User: The target is a bacterial protein containing a gamma-glutamylcyclotransferase AIG2-like domain, and the sequence may be just that one domain. The binder is a minibinder of 73 residues.
Target sequence: MQELLFSYGTLQKGKVQQELFGRPLRGMPDTLKGYALSTIEIKDASVLEKSEQPYHLIAVPSSDRAMAIEGTVYTITTDELHKADLYETEDYKRVKVTLLSGKEAWVYVAV
Starting binder: SIAERIREYQELLALNKRWLAKQQRLAREAEELGIELTDALARHARRRIAQIQRSIRQAERLIRERKAELAAQ

Computed backbone of the complex, before any changes:
């Protein structure tokens, strides 16, 4: 029934939480080791003909053990996890990780 | 080159088709599971599907146009 979700991005914003879940979330700070923040270009046909490329922040696995991402872990329902999947979408996959705290949580990382 | 542009558009087309299938699957699953979406999330999901569909149509048009251009050389 309940899941843990680690967020390093816009899901940490109260307005996003309200729009996505209809409620604010309470979370605890935590750290994801072995990943680094990178940028990813959105690839669609109209972007290829324009000079400007939109970018997203995304967690990418890193061989550098010192690399880590700070974020917030939230307790959510299984239904709310599905809502998060609808929100985060195309450039991400959802994986289960062990956070620095020892908690096992879902996180959205590079596909 | 024109041929390189065609290949790039074909790769984007394939990517957007996979994105569309994923988004449509997530929407169907929410409905099947009886998950009640907020109005904002429902609009976001619909807008994302429409955006991907527009990108697919544009990629298909660009491929057709570049193939015709290549054939005319």
């Amino acid at each position: 029934m309940q899941e843990l979700l680690f967020s390093y991005g816009t899901l940490q914003k109260g307005k996003v939480q309200q729009e996505l879940f209809g409620r604010p979330l309470r979370g605890m700070p935590d750290t994801l080791k072995g990943y680094a923040l990178s940028t990813i270009e959105i690839k669609d046909a109209s972007v290829l003909e324009k000079s400007e490329q939109p970018y997203h922040l995304i967690a990418v696995p890193s061989s550098d053990r010192a690399m880590a991402i700070e974020g917030t872990v939230y307790t959510i329902t299984t239904d709310e996890l599905h809502k998060a999947d609808l929100y985060e979408t195309e450039d991400y996959k959802r994986v289960k990780v062990t956070l620095l705290s020892g908690k096992e949580a879902w996180v959205y990382v590079a596909v | 080159s024109i041929a390189e542009r065609i290949r790039e558009y074909q790769e984007l087309l394939a990517l957007n088709k996979r994105w569309l299938a994923k988004q449509q699957r997530l929407a169907r699953e929410a409905e099947e599971l009886g998950i009640e979406l907020t109005d904002a999330l429902a609009r976001h999901a619909r807008r994302r599907i429409a955006q991907i569909q527009r990108s697919i149509r544009q990629a298909e048009r660009l491929i057709r146009e570049r193939k015709a251009e290549l054939a005319a050389q």
What does the site offer, and how does the starting design sit on it?

Reply: The site mixes greasy and charged patches. Target residues Leu20, Ala45, Leu48 and Leu86 give nonpolar surface, while Glu19, Asp44, Glu49, Asp79, Asp85, Glu90 and Asp91 make much of the rest acidic. Lys43, His82 and Lys83 add some positive or polar character. The binder is two helices joined by a loop. Its helix 1 runs from target Leu48 to His82, its loop sits by Asp79, His82 and Lys83, and its helix 2 returns past Leu86 and Glu90 to Glu49. Structures and outcomes alike are computed: each effect on binding is judged from a modelled complex and the scores of its interface, not from an experiment.

User: The first candidate is A27V + A40V. Binder Ala27, in helix 1, lies lightly against target Leu86, and binder Ala40, at the start of helix 2, rests on target Glu19. Does a little more bulk help?

Reply: The pair is predicted to be damaging, so the starting design stays the best. Yet Val27 and Val40 keep the same neighbours, and binder Gln23 and Arg48 even gain hydrogen bonds to the backbone of target Leu86. The contacts don't explain the drop.

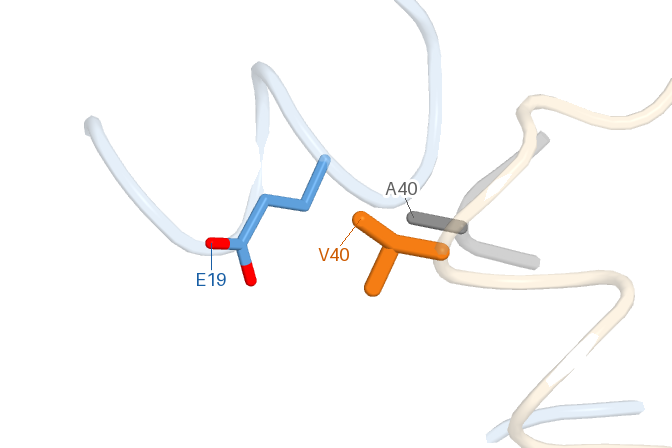
Close-up of A40V near target Glu19, with the old side chain in gray, the new one in orange and the target in blue. In every panel, a dashed line is a polar contact in that particular model; some don't hold up in repeat predictions, and the text doesn't count them.

User: Next is A27P + I35Y + L37V + L62I. What do those positions do beforehand?

Reply: Ala27 has only its light touch on target Leu86. In the loop, binder Ile35 nestles among target Asp79, His82 and Lys83, and Leu37 covers Leu86. Leu62, late in helix 2, lies against target Ala45 and Glu49. Together the swaps are predicted to be severely damaging, and the model finds no placement it trusts, so new contacts can't be read. Proline tends to break helices, so A27P is a plausible contributor, but nothing here separates the four.

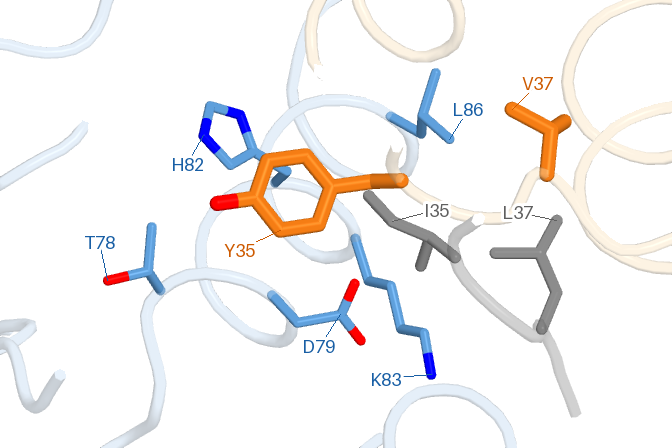
Close-up of I35Y and L37V near target Thr78, Asp79, His82, Lys83 and Leu86.

User: Now a single swap, S55N. Binder Ser55 is in helix 2, against target Asp44. Does a larger polar side chain do as well?

Reply: On the starting design it is predicted to be damaging, and it isn't kept. Asn55 has only light contact with target Asp44 and Ala45. That looser fit may be part of the reason, since the side chain stays polar and uncharged.

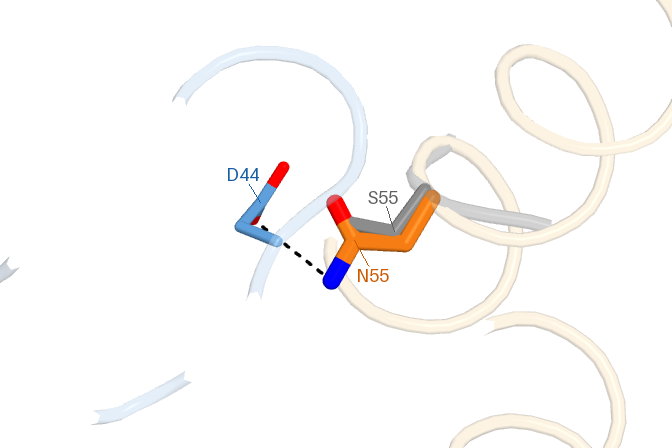
Close-up of S55N near target Asp44.

User: What about R5L + Q23A + I35H + L62H? Arg5 and Gln23 are both in helix 1.

Reply: Before the change, binder Arg5 has slight contact with target Leu48, and Gln23 has slight contact with Leu86 and Glu90. Ile35 and Leu62 are in the places already described. This candidate is predicted to be severely damaging, again without a reliable pose. Two nonpolar side chains become polar histidines, which may cost greasy contact, but the blame can't be divided.

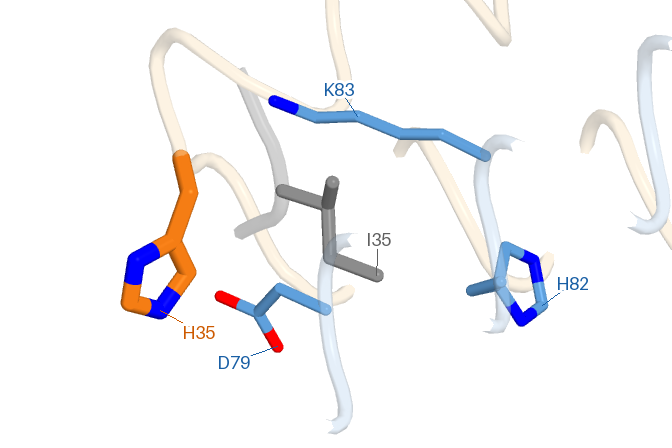
Close-up of I35H, laid onto the earlier design's pose, near target Asp79, His82 and Lys83.

User: The next candidate makes a gentler change in the loop, I35V, along with R48Q in helix 2. Binder Arg48 forms a salt bridge with target Glu90. How does it fare?

Reply: Badly: the pair is predicted to be severely damaging, and the modelled complex loses its confident arrangement. Glutamine has no charge to offer target Glu90, and valine is smaller than isoleucine. Either could matter, and the candidate doesn't say which.

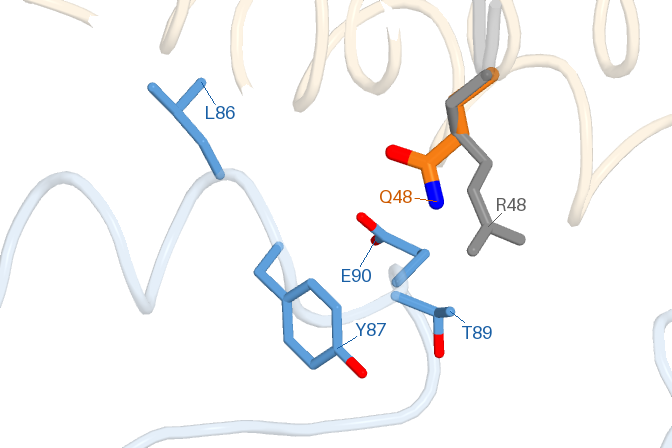
Close-up of R48Q near target Leu86, Tyr87, Thr89 and Glu90.

User: Then T38N + R48N. Binder Thr38, in the loop, hydrogen-bonds to the backbone of target Glu19 and also rests against that residue. Can asparagine stand in at both places?

Reply: The prediction says no, by a wide margin: the combination is severely damaging and no dependable pose comes out. As with glutamine, asparagine can't keep the charge pairing between binder Arg48 and target Glu90. That fits the result, though T38N may share in it.

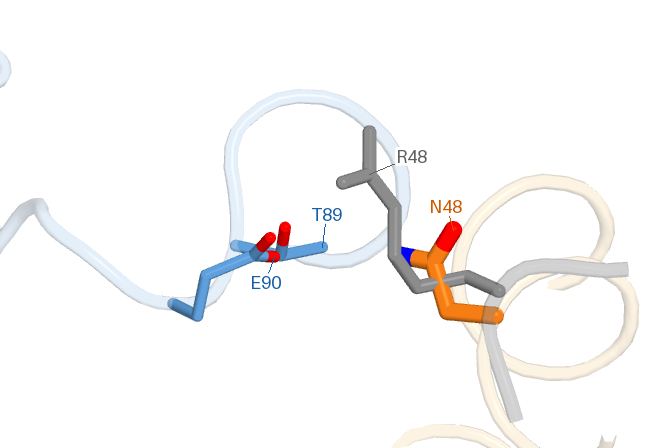
Close-up of R48N, laid onto the earlier design's pose, near target Thr89 and Glu90.

User: L12M comes alone. Binder Leu12, in helix 1, touches target Lys43, Asp44, Ala45 and Leu48. Does methionine cover the same patch?

Reply: It is predicted to be tolerated, with no real gain or loss, so it isn't carried forward. Met12 keeps only a light touch on target Ala45. Nearby, binder Ser55 picks up contact with Ala45 while Gln58 lets go of target Ser46. Both leucine and methionine are nonpolar, which may be why the change costs so little.

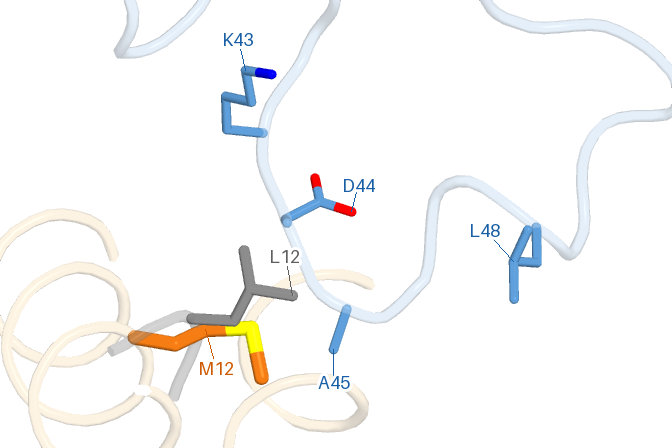
Close-up of L12M near target Lys43, Asp44, Ala45 and Leu48.

User: Q51R is next. Binder Gln51 is in helix 2 and has no steady contact with the target. What could a positive charge do there?

Reply: The swap is predicted to be advantageous, and Q51R joins the best design so far. Arg51 forms salt bridges with target Asp44 and Glu90, and binder Arg48 gains a hydrogen bond to the backbone of Leu86. A positive side chain between two acidic residues is the likely reason.

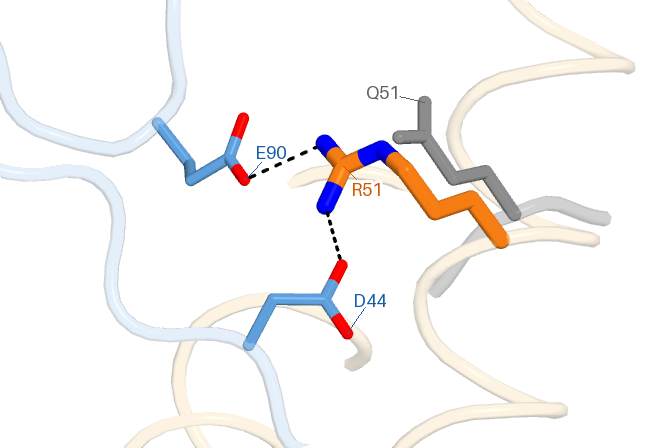
Close-up of Q51R near target Asp44 and Glu90.

User: With Arg51 in place, the next candidate is E36D + L41R + I52L + Q58N. What is at stake?

Reply: In the loop, the backbone of binder Glu36 hydrogen-bonds to target Lys83. In helix 2, binder Leu41 reaches target Leu20, Lys83, Leu86 and Tyr87, Ile52 grazes Glu90, and Gln58 hydrogen-bonds to the backbone of Ser46. The set is predicted to be severely damaging, with no trustworthy placement. L41R puts a charge on a largely nonpolar contact and beside target Lys83, also positive, so it is a reasonable suspect, though not an isolated one.

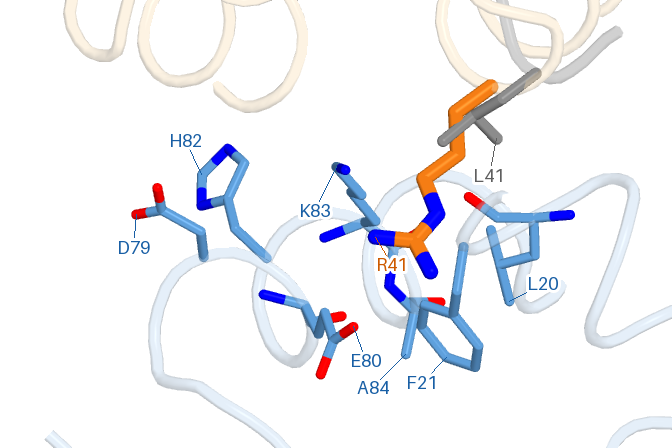
Close-up of L41R, laid onto the earlier design's pose, near target Leu20, Phe21, Asp79, Glu80, His82, Lys83 and Ala84.

User: A smaller step now, A45V. Binder Ala45 is in helix 2, just brushing target Leu86. Does filling that space pay?

Reply: It is predicted to be tolerated, leaving the best design so far unchanged. Val45 does sit more fully against target Leu86, and binder Gln23 gains a hydrogen bond to that residue's backbone, but binder Trp19 loses its contact with Asp91. Gains and losses may simply offset each other.

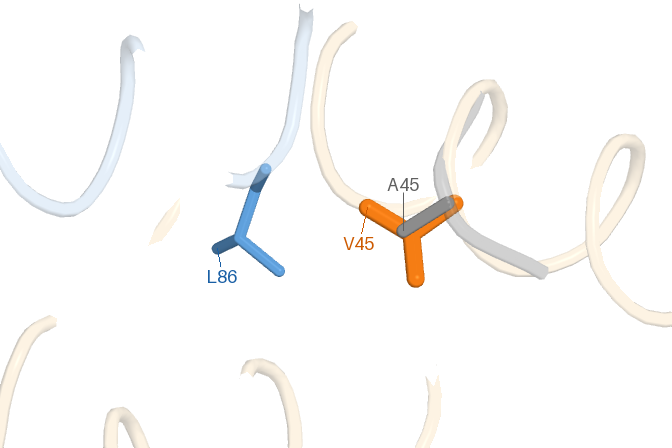
Close-up of A45V near target Leu86.

User: L41W tests binder Leu41 by itself, the residue set among target Leu20, Lys83, Leu86 and Tyr87. Is a bigger nonpolar side chain welcome?

Reply: This single swap is predicted to be severely damaging, and the pose is no longer confident. Tryptophan is nonpolar too, but much bulkier, so the likely problem is size: the space that holds leucine may not admit it.

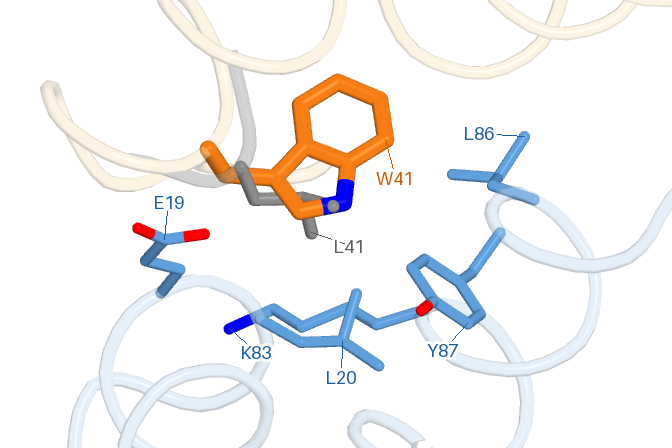
Close-up of L41W near target Glu19, Leu20, Lys83, Leu86 and Tyr87.

User: And methionine at that position, in L15F + L41M + R48N + Q58E?

Reply: Binder Leu15, in helix 1, rests on target Lys43. Arg48 now pairs with target Glu90 and hydrogen-bonds to the backbone of Leu86, Tyr87 and Glu88, while Gln58 still bonds to the backbone of Ser46. The candidate is predicted to be severely damaging, and its pose can't be relied on. Losing the positive charge of Arg48 may contribute, but L41M can't be judged on its own here.

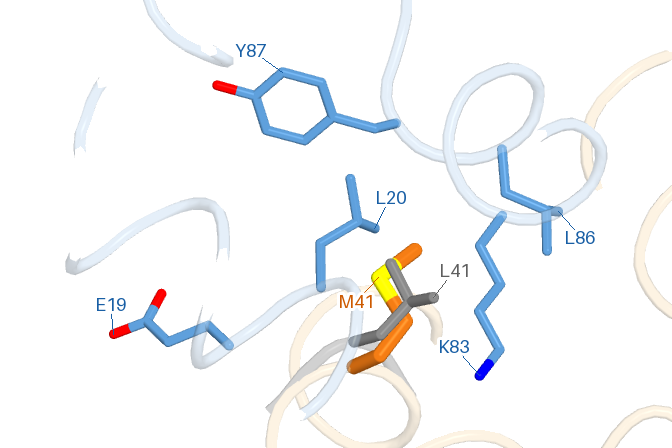
Close-up of L41M near target Glu19, Leu20, Lys83, Leu86 and Tyr87.

User: What happens with Q23K + S55Q + Q58L + R61Q? Binder Gln23 and Ser55 have only light contacts, with target Leu86 and Glu90 and with Asp44 and Ala45. Gln58 keeps its bond to Ser46, and Arg61, in helix 2, has no steady contact.

Reply: The group is predicted to be damaging, though a pose survives. Lys23 hydrogen-bonds to the backbone of target Leu86 and Glu88, Gln55 bonds to Glu49, and Leu58 moves onto Leu48. Against that, binder Leu12 loses target Asp44 and Ala45, Leu15 loses Lys43, and the bond to Ser46 goes. The new contacts probably don't repay those losses.

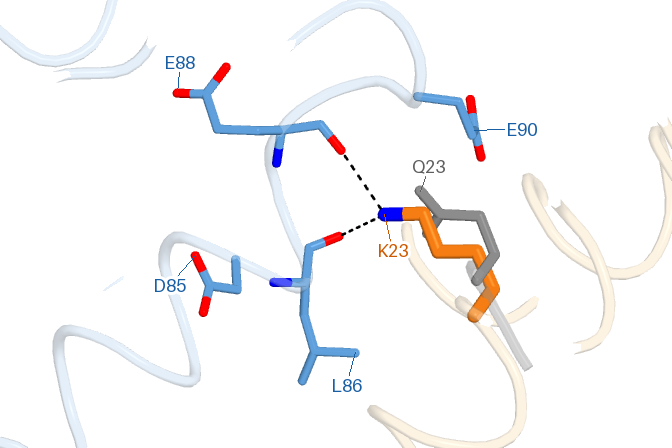
Close-up of Q23K near target Asp85, Leu86, Glu88 and Glu90.

User: Next, W19L + L62K. Binder Trp19, in helix 1, spans target Lys43, Glu90 and Asp91, and Leu62 lies against Glu49. What does the prediction say about trimming one and charging the other?

Reply: Together they are predicted to be advantageous, so both join Arg51 in the best design so far. Leu19 touches only target Glu90, a smaller footprint than before. Lys62 stays against Glu49, where opposite charges suit each other. Binder Tyr9 also gains a hydrogen bond to Glu49, and Ser55 now contacts Asp44 and bonds to the backbone of Ala45. The charge match is a likely help, but the two swaps aren't separated.

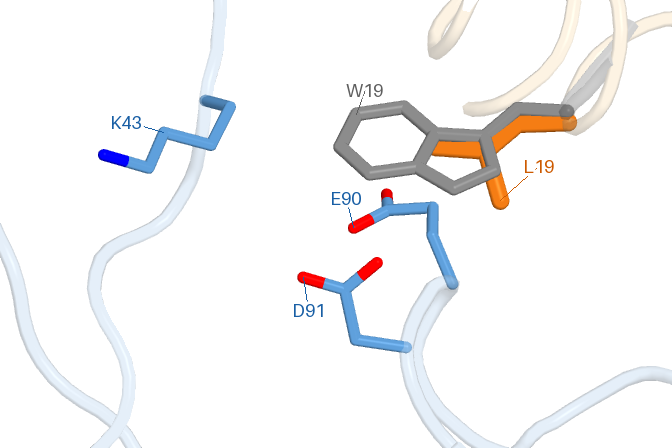
Close-up of W19L near target Lys43, Glu90 and Asp91.

User: From there, R5E + K22L + Q23L + I52E. Which contacts are exposed to change?

Reply: Three hydrogen bonds from helix 1 to the target's backbone: binder Arg5 to Leu48, Lys22 to Tyr92, and Gln23 to Leu86. Ile52 has no steady contact. The candidate is predicted to be severely damaging, with no confident arrangement. Leucine side chains can't hydrogen-bond, so K22L and Q23L give up two of those links, a likely but unproven part of the cause.

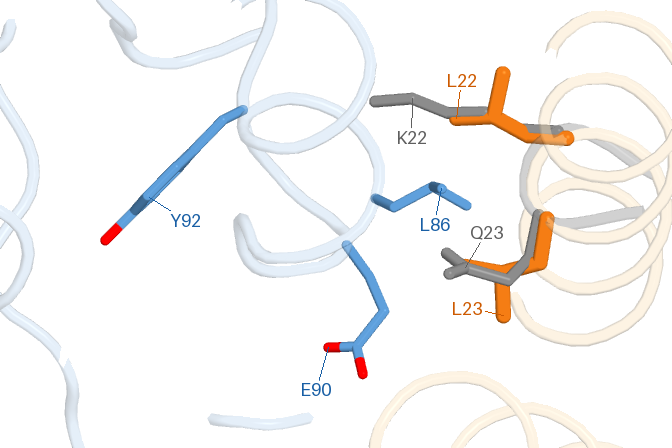
Close-up of K22L and Q23L, laid onto the earlier design's pose, near target Leu86, Glu90 and Tyr92.

User: Two familiar swaps return together, A45V + S55N. Binder Ala45 again just brushes target Leu86, while Ser55 has its contact with Asp44 and its bond to the backbone of Ala45. Does the new background matter?

Reply: The pair is predicted to be tolerated, about level with the best design so far, and isn't adopted. Val45 again fills in against target Leu86, and binder Leu15 reaches Asp91. Asn55 keeps Asp44 but loses the bond to Ala45. The contacts don't settle why S55N costs less here than it did alone on the starting design.

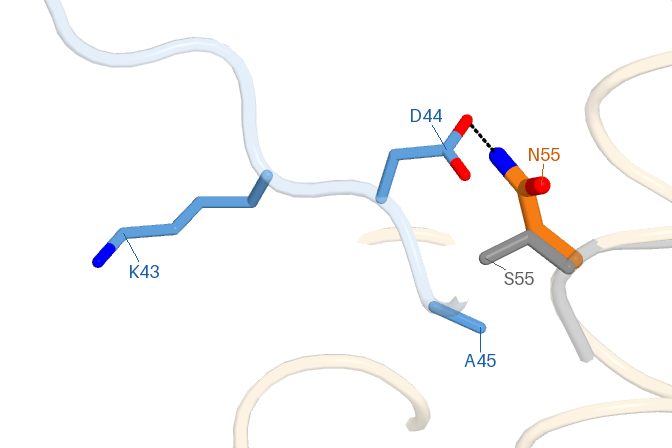
Close-up of S55N near target Lys43, Asp44 and Ala45.

User: L12H + I35V is next. Binder Leu12 still covers target Lys43, Asp44, Ala45 and Leu48, and Ile35 still sits among Asp79, His82 and Lys83. Can a polar ring work at position 12?

Reply: The combination is predicted to be severely damaging, even though His12 keeps all four neighbours and adds hydrogen bonds to the backbone of target Asp44 and Ala45. Elsewhere, Val35 no longer reaches His82, binder Glu29 drops His82 too, and Arg51 loses its salt bridge with Glu90. Those losses may outweigh the new bonds, but the two swaps can't be told apart.

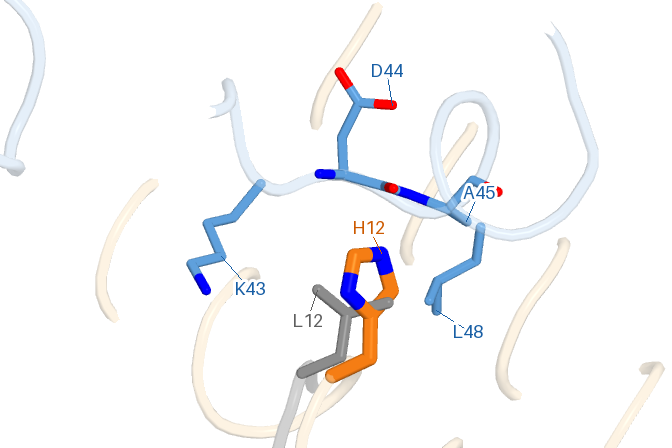
Close-up of L12H near target Lys43, Asp44, Ala45 and Leu48.

User: Then L12I + E29Q + A45V + I52Y. Binder Glu29, in helix 1, lies against target His82, Ile52 has no steady contact, and the other two are as before. How does this set do?

Reply: It is predicted to be advantageous, and all four swaps are carried forward. Ile12 keeps target Asp44, Ala45 and Leu48 but gives up Lys43. Gln29 stays on His82, Val45 sits more fully on Leu86, and Tyr52 grazes Glu90. Added nonpolar contact at Leu86 may help, but A45V alone made little difference earlier, so the gain can't be pinned on it.

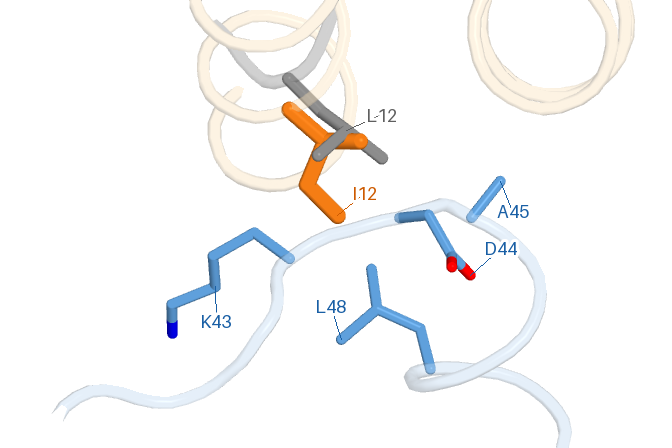
Close-up of L12I near target Lys43, Asp44, Ala45 and Leu48.

User: Which design is best overall?

Reply: This latest one, carrying L12I, W19L, E29Q, A45V, Q51R, I52Y and L62K. It is predicted to be far better than the start, with a confident interface, though whether it really binds is unknown.
Best design: SIAERIREYQEILALNKRLLAKQQRLARQAEELGIELTDALARHVRRRIARYQRSIRQAERKIRERKAELAAQ

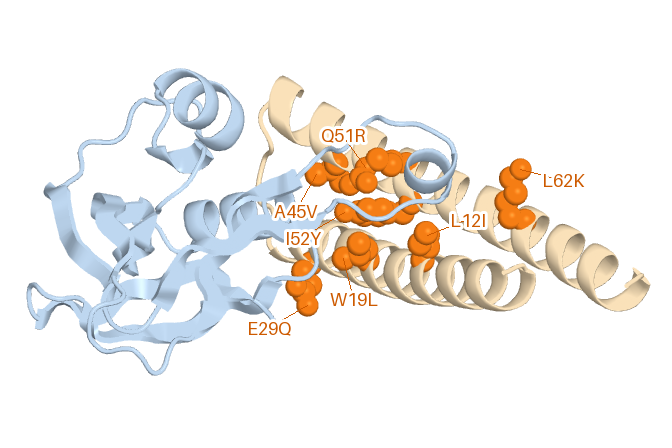
The whole final complex, with the target in pale blue, the binder in pale orange, and the side chains that differ from the start as orange spheres.

User: So what does this target want from a binder?

Reply: The predictions favor positive side chains facing its acidic residues. Binder Arg51 between target Asp44 and Glu90 is the clearest case, because Q51R was tried alone. Lys62 by Glu49 fits the same pattern, though it arrived with W19L. Arg48 is best left alone: every candidate that replaced it with an uncharged residue fell sharply, always with other swaps alongside.

They also favor nonpolar side chains of the right size. Binder Leu41, among target Leu20, Leu86 and Tyr87, should stay leucine: tryptophan fails alone, and arginine and methionine fail in company. Position 12, over target Ala45 and Leu48, takes leucine, methionine or isoleucine, while histidine appears only in a failing pair. Position 45 accepts valine against Leu86. Ile35 is worth keeping in the loop, since every set that changed it did much worse, though it was never tested alone.

Finally, keep the side chains that hydrogen-bond to the target's backbone: Lys22 to Tyr92, Gln23 to Leu86 and Thr38 to Glu19. The evidence there is weaker, as they changed only within groups. Avoid oversized residues at position 41, loss of charge beside Glu90, and large bundles of swaps at contact positions, which often lose the predicted pose and hide the cause.